The starting design is a 64-residue helical minibinder against the 9.5 kDa culture filtrate antigen cfp10A from Micrococcaceae. All structures and binding effects here are computed, not measured.

Target: MDMITVEVPSVLSSALEGQRSLQVPLPAEGTVRALLEVLGAQYPVFARRVRDERGEIRRYVNIFVGPENIRDLSGLDSQLYPGRTVLIMQSVAGG

Starting design: MEEAIRLVREAQRSLPRREAKARLLELSRRYPGRERKVLFLGARLAIVYGEAEQVVRSVREYLR

Modelled complex:
Amino acid sequence: MDMITVEVPSVLSSALEGQRSLQVPLPAEGTVRALLEVLGAQYPVFARRVRDERGEIRRYVNIFVGPENIRDLSGLDSQLYPGRTVLIMQSVAGG
Amino acid sequence: MEEAIRLVREAQRSLPRREAKARLLELSRRYPGRERKVLFLGARLAIVYGEAEQVVRSVREYLR
């Protein structure tokens, strides 16, 4: 009930102990920022793949809450609700 | 799955990005399982990429 499903492509799952999908408790603040802080506390390599040293989402990283890219919402301050799926993936930059 | 991929490609080629997103979201509600996932991911990516083949490639790589 108070969980967020986080999904990632296989390339990012290596930084999450091989998980493509995981359940994360909804943070009290209820923001994407707070969710990433919870994940980063457990998976620091994952955190570095998603945000740079300034705390900004890396240019080629897309984060979706349901169907919406957070860049079209409030960015890291975008609100999460229980049961939502958050997809975190990198753009296909080419080989 | 190939029908869902075709629909993603056609929507991206036929419509402006925001309309392609809306169309693909609507279509995704009509399909179950893997086809729904393809269409829904396509809708998400319709704004991200400027070309249908980039969207399709990203969908295929995610599902691999």

From binder helix 2, K21 forms a salt bridge with target E68, and L25 rests on target P67. Binder F40, R44 and L45 in helix 3, with V48 in the following loop, cover a patch made of target N62, F64, G66, P67 and L87. Binder Y49 meets target S91 and V92, and R57, S58 and E61 of binder helix 4 also touch V92. Farther along that helix, Y62 lies against target V8, P9 and L87.

## Trial 1: K21W

With K21W in helix 2, predicted binding is much weaker. The lysine pairs with target E68, whereas the tryptophan variant cannot be placed reliably on the target. Lost charge pairing or the bulk of the ring could be responsible. K21 stays.

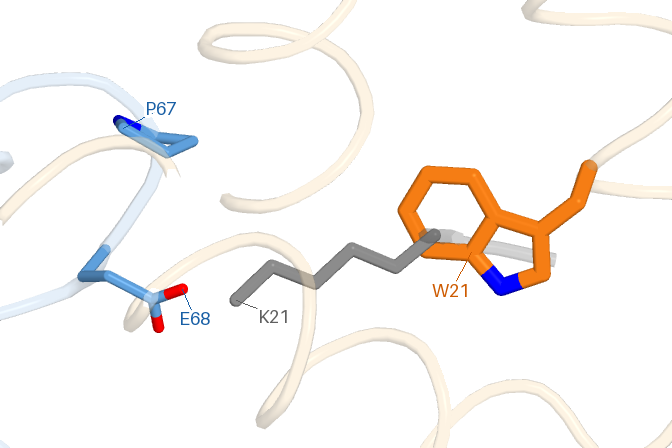
K21W laid onto the earlier pose, with the old side chain gray, the new one orange, and target P67 and E68 blue. Each close-up shows one of several predicted models, with close polar atoms joined by dashes; the description keeps to bonds found in a majority of the models.

## Trial 2: R44L

The helix 3 replacement R44L is computed to be unfavorable. Arginine lies across target F64, P67 and L87 and hydrogen-bonds to the backbone of target G66. Leucine keeps only F64 and P67, which suggests that arginine's reach and polar tip both matter.

Elsewhere, binder F40 loses target G66, and binder L45 trades target F64 for M89. Binder K21 gains a hydrogen bond to the target P67 backbone, and binder K37 a salt bridge with target E7. These gains evidently do not compensate, and R44 is retained.

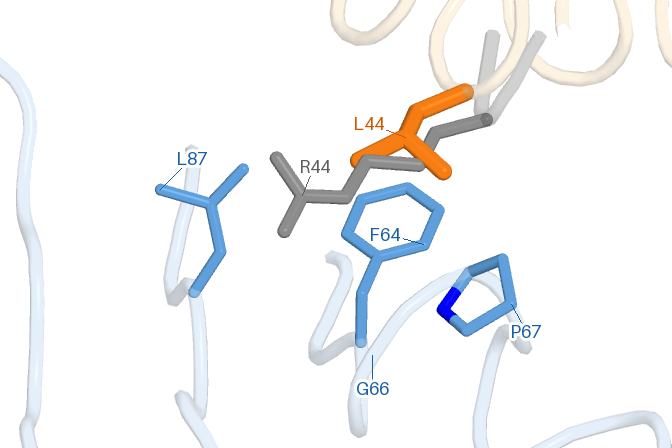
R44L beside target F64, G66, P67 and L87.

## Trial 3: V48I and Y62E

Combining V48I and Y62E makes predicted binding far weaker. In the working design, binder V48 touches target N62 and F64. Binder Y62 sits against target V8, P9 and L87, and has a backbone hydrogen bond with target R20. No dependable complex emerges for the variant. A carboxylate probably suits that nonpolar patch poorly, though the larger isoleucine may also contribute. Both replacements are dropped.

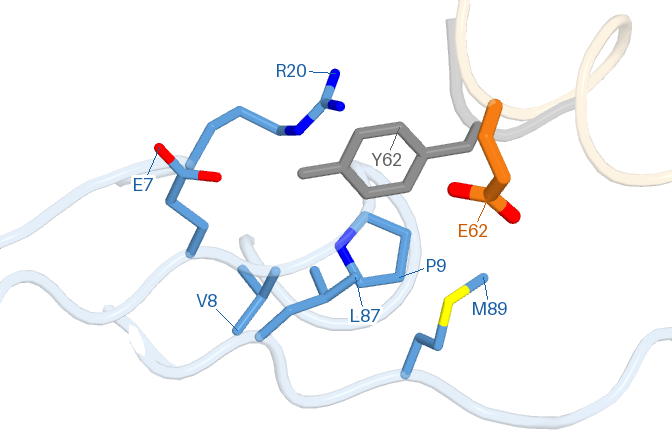
Y62E overlaid on the earlier pose, near target V8, P9, R20 and L87.

## Trial 4: F40Y and Y62I

F40Y with Y62I is computed to be strongly unfavorable. The original binder F40 covers target G66 and P67, where an added hydroxyl might lack room or a partner. Isoleucine keeps binder position 62 nonpolar but may not span target V8, P9 and L87 as a ring does. The variant's placement is uncertain, so both ideas remain inferences. Neither replacement is kept.

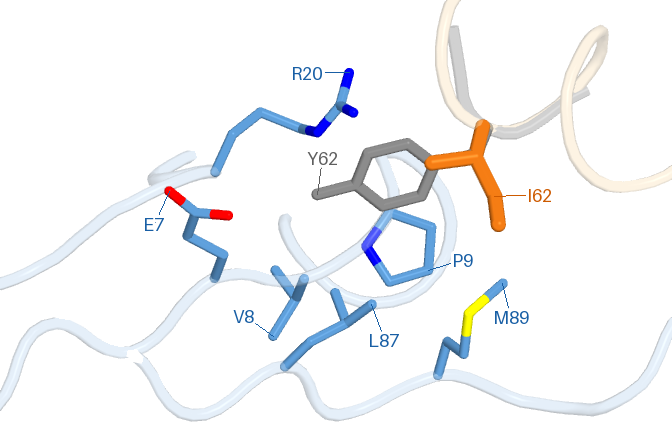
Y62I on the earlier pose, among target V8, P9, L87 and M89.

## Trial 5: R57K and Y62N

Predicted binding is much weaker after R57K and Y62N, both in helix 4. Binder R57 touches target V92 beforehand; afterward, the binding mode is unresolved. Lysine preserves the charge, while asparagine offers the target's nonpolar patch a small polar amide in place of a ring. Y62N is therefore the likelier cause. The working design is unchanged.

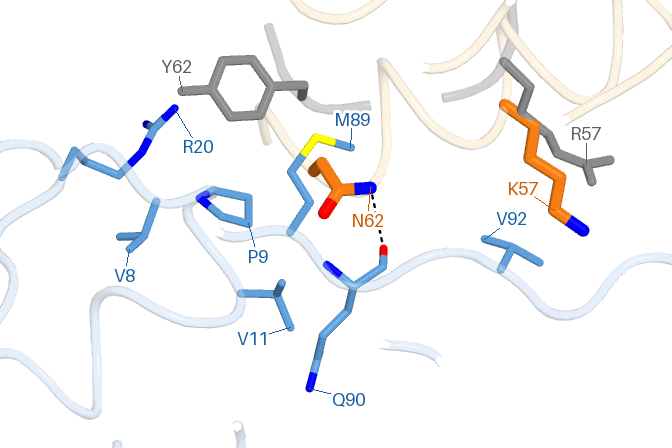
Y62N and R57K with target V8, P9, R20 and V92.

## Trial 6: R44H and Y62G

The pair R44H and Y62G is computed to be highly unfavorable and is discarded. Histidine probably cannot match arginine's reach to target G66 and L87. Glycine removes the side chain that covers target V8 and P9, and tends to loosen helices. The modelled complex is too uncertain to show new contacts.

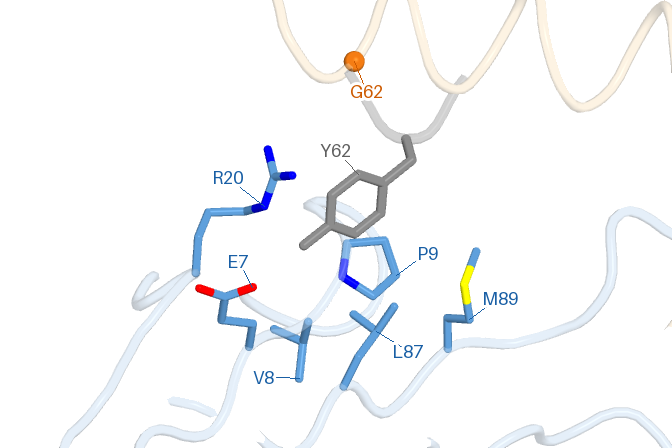
Y62G superimposed on the earlier pose, with target V8, P9, R20 and L87.

## Trial 7: F40N and Y62I

When F40N accompanies Y62I, predicted binding is far weaker. The binder gives up the ring over target G66 and P67 as well as the one over target V8, P9 and L87, and finds no convincing orientation. Lost nonpolar coverage is a plausible reason. Y62I is shared with trial 4, but neither trial isolates it. Both aromatic residues stay.

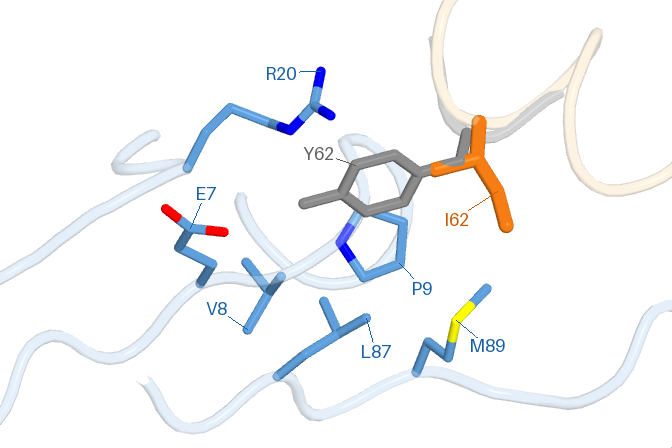
Y62I set onto the earlier pose, facing target V8, P9 and L87.

## Trial 8: L25N and V48H

Together, L25N in helix 2 and V48H in the loop are computed to be very unfavorable. The original leucine leans on target P67, and the valine on target N62 and F64. More polar side chains may cost more to bury there, although the variant gives no trustworthy structure to check this against. The pair is set aside.

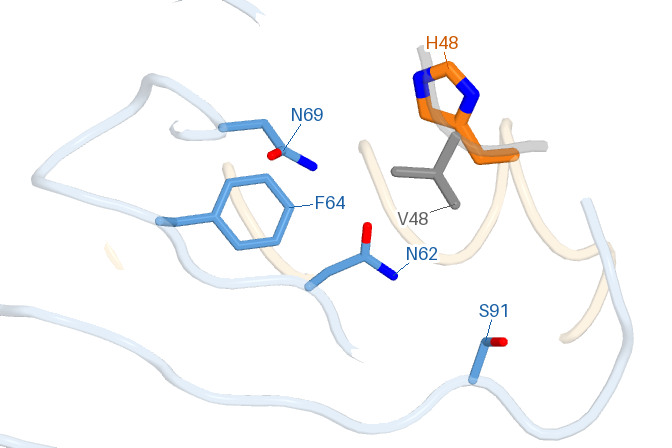
V48H near target N62, F64, N69 and S91.

## Trial 9: F40Y and R44W

F40Y plus R44W leaves predicted binding much weaker. The original residues sit a turn apart on helix 3 and share target G66 and P67. Enlarging both may crowd that target loop, and tryptophan is unlikely to reproduce arginine's hydrogen bond geometry. Where this variant would sit is unclear, and it is not carried forward.

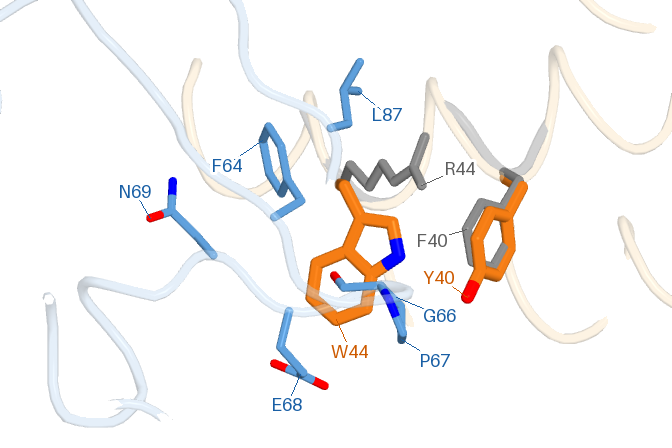
R44W and F40Y laid over the earlier pose, with target F64, G66, P67 and L87.

## Trial 10: R44H and V48A

Making R44H and V48A together is computed to be strongly unfavorable. Both original side chains touch target F64, so shortening them could leave its ring poorly covered. No reliable arrangement is found for the variant, and the starting sequence remains the working design.

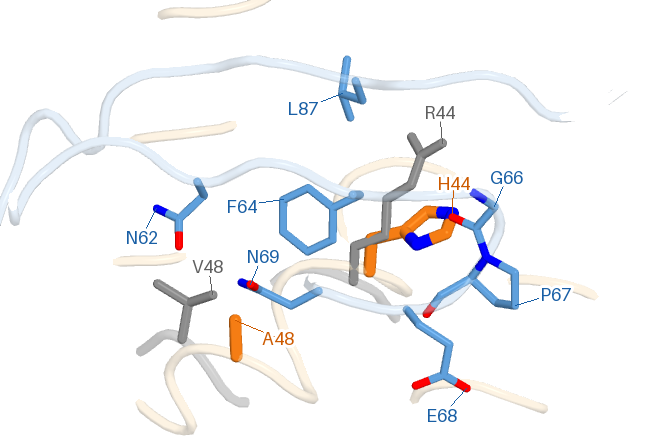
R44H and V48A around target N62, F64, G66 and P67.

## Trial 11: G50P

With G50P in the loop before helix 4, predicted binding is stronger. Neither glycine nor proline holds a lasting contact with the target. Elsewhere, binder K21 gains a hydrogen bond to the target P67 backbone, and binder L45 reaches target M89. Proline restricts backbone motion, so it may steady the loop that presents binder V48 and Y49. G50P enters the working design.

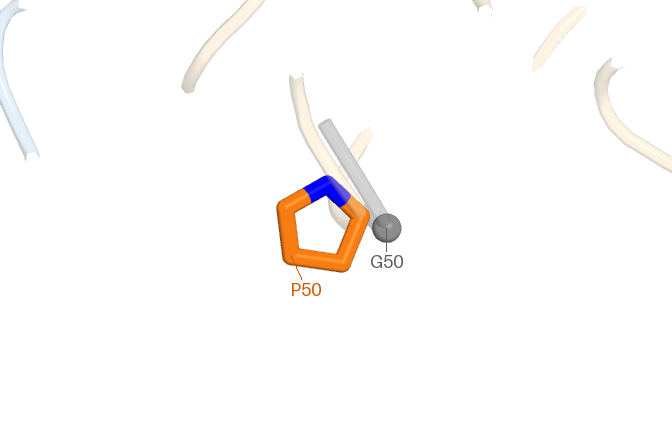
G50P, with no target residue near enough to draw.

## Trial 12: Y49R and R64E

Predicted binding becomes far weaker with Y49R and R64E. Binder Y49 lies against target V92 and hydrogen-bonds to its backbone, while the binder's terminal R64 only grazes target R20. The variant has no well-defined fit. Exchanging the tyrosine ring for a flexible, charged chain seems the greater disruption, but the charge reversal could also matter. Neither is adopted.

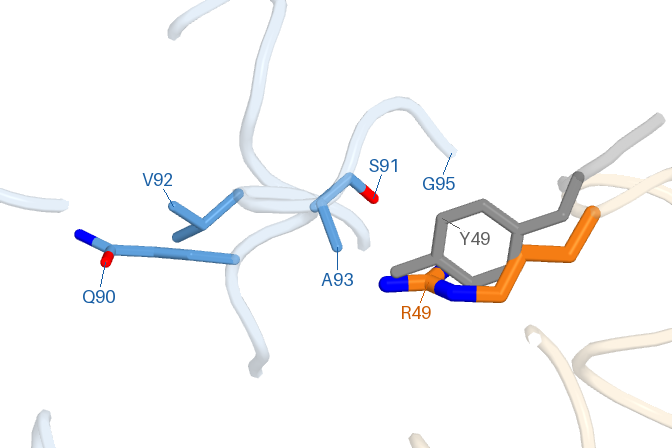
Y49R alongside target Q90, S91, V92 and A93.

## Trial 13: R57A and L63F

The helix 4 replacements R57A and L63F are computed to be strongly favorable. In the working design, R57 no longer touches the target consistently; nor does L63, and nor do their replacements. Contacts therefore do not explain the gain. Alanine may stabilize the helix, or phenylalanine may improve the binder's own packing. Both are carried forward.

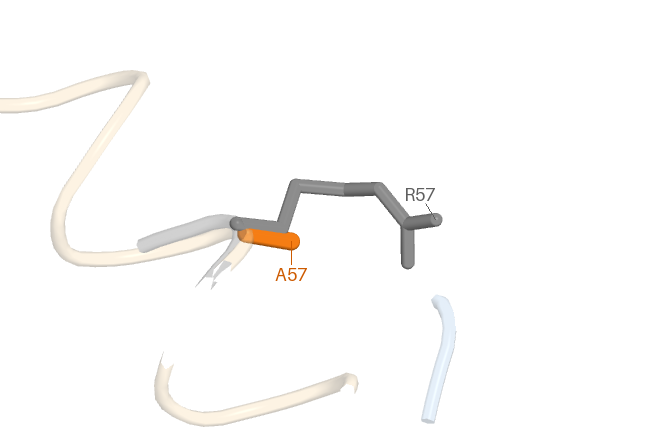
R57A, with no target residue within drawing range.

## Trial 14: Q12H and I47G

Q12H in helix 1 and I47G in the loop after helix 3 make predicted binding stronger. Neither position engages the target steadily, before or after, and binder K21 loses its salt bridge with target E68. The contacts leave the gain unexplained, but suggest that this bridge is dispensable. Both replacements join the working design.

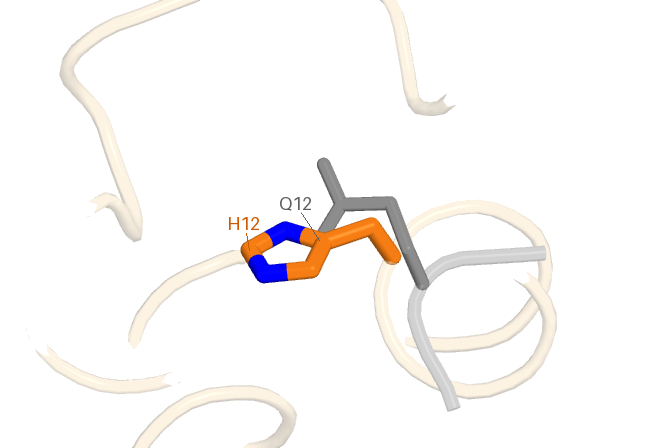
Q12H, with no target residue close enough to show.

## Trial 15: R44S and Y62I

R44S combined with Y62I is computed to be highly unfavorable. Serine is probably too short to take over arginine's contacts with target F64, G66, P67 and L87, and isoleucine lacks the ring that meets target V8, P9 and L87. The variant cannot be positioned with confidence, and the working design stands.

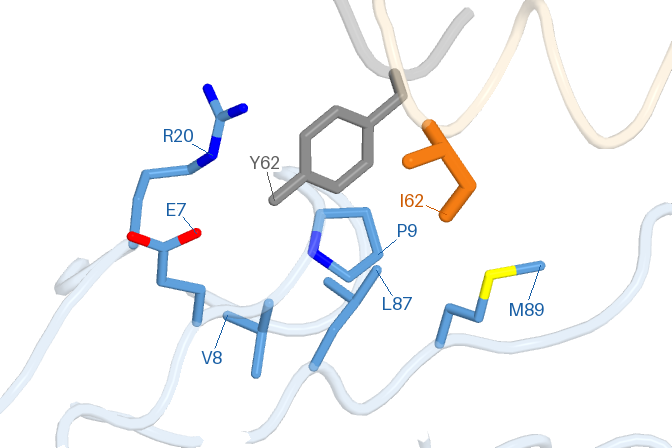
Y62I with target V8, P9, R20 and L87.

## Trial 16: V48Q

On its own, V48Q gives much weaker predicted binding. Valine rests against target N62, while glutamine instead hydrogen-bonds to target N69, and neighboring binder Y49 loses target S91. A compact fit here appears to be worth more than a new polar contact. V48 stays.

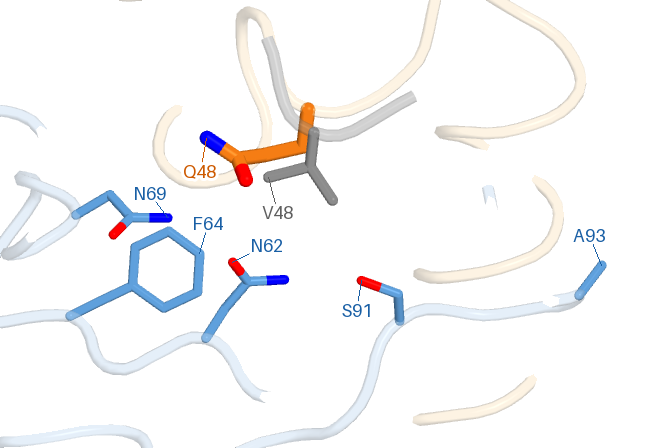
V48Q among target N62, F64, N69 and S91.

## Trial 17: R44K and V48F

The combination of R44K and V48F is computed to be very unfavorable. Lysine keeps the charge and touches target F64 and P67, but loses target L87 and the G66 hydrogen bond, as leucine does in trial 2. Phenylalanine meets target N69 and D72 instead of N62, and binder L45 picks up target F64. Either lost arginine contacts or excess bulk at binder position 48 could explain the result. Neither replacement is kept.

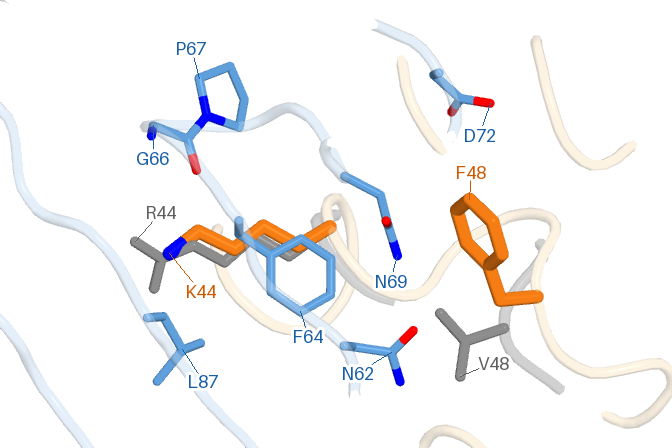
R44K and V48F with target N62, F64, G66, P67, N69, D72 and L87.

## The final design

The best design overall is that of trial 14, carrying Q12H, I47G, G50P, R57A and L63F. Its predicted binding is much stronger than the starting design's, and its interface is modelled with confidence.

Final design: MEEAIRLVREAHRSLPRREAKARLLELSRRYPGRERKVLFLGARLAGVYPEAEQVVASVREYFR

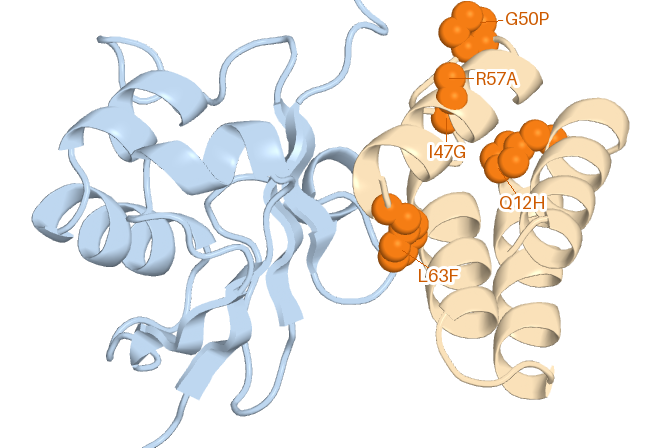
The whole final complex, with the target pale blue, the binder pale orange, and side chains that differ from the start as orange spheres.

The predictions favor a binder that covers the target's G66 and P67 loop with nonpolar L25 and F40, while K21 hydrogen-bonds to the P67 backbone. They favor arginine at binder position 44, long enough to span target F64, P67 and L87 and bond to G66, and a compact valine at 48 against target N62. Single replacements argue against tryptophan at binder position 21, leucine at 44 and glutamine at 48.

The favored design also keeps binder Y49 on target S91, V92 and A93, and binder Y62 on target V8, P9 and L87. Every variant that removes either ring has far weaker predicted binding, although these positions, like 25 and 40, are changed only in pairs. Overall, the predictions favor keeping these contact side chains, avoiding shorter, bulkier or more polar substitutes, and seeking gains at positions that do not touch the target steadily.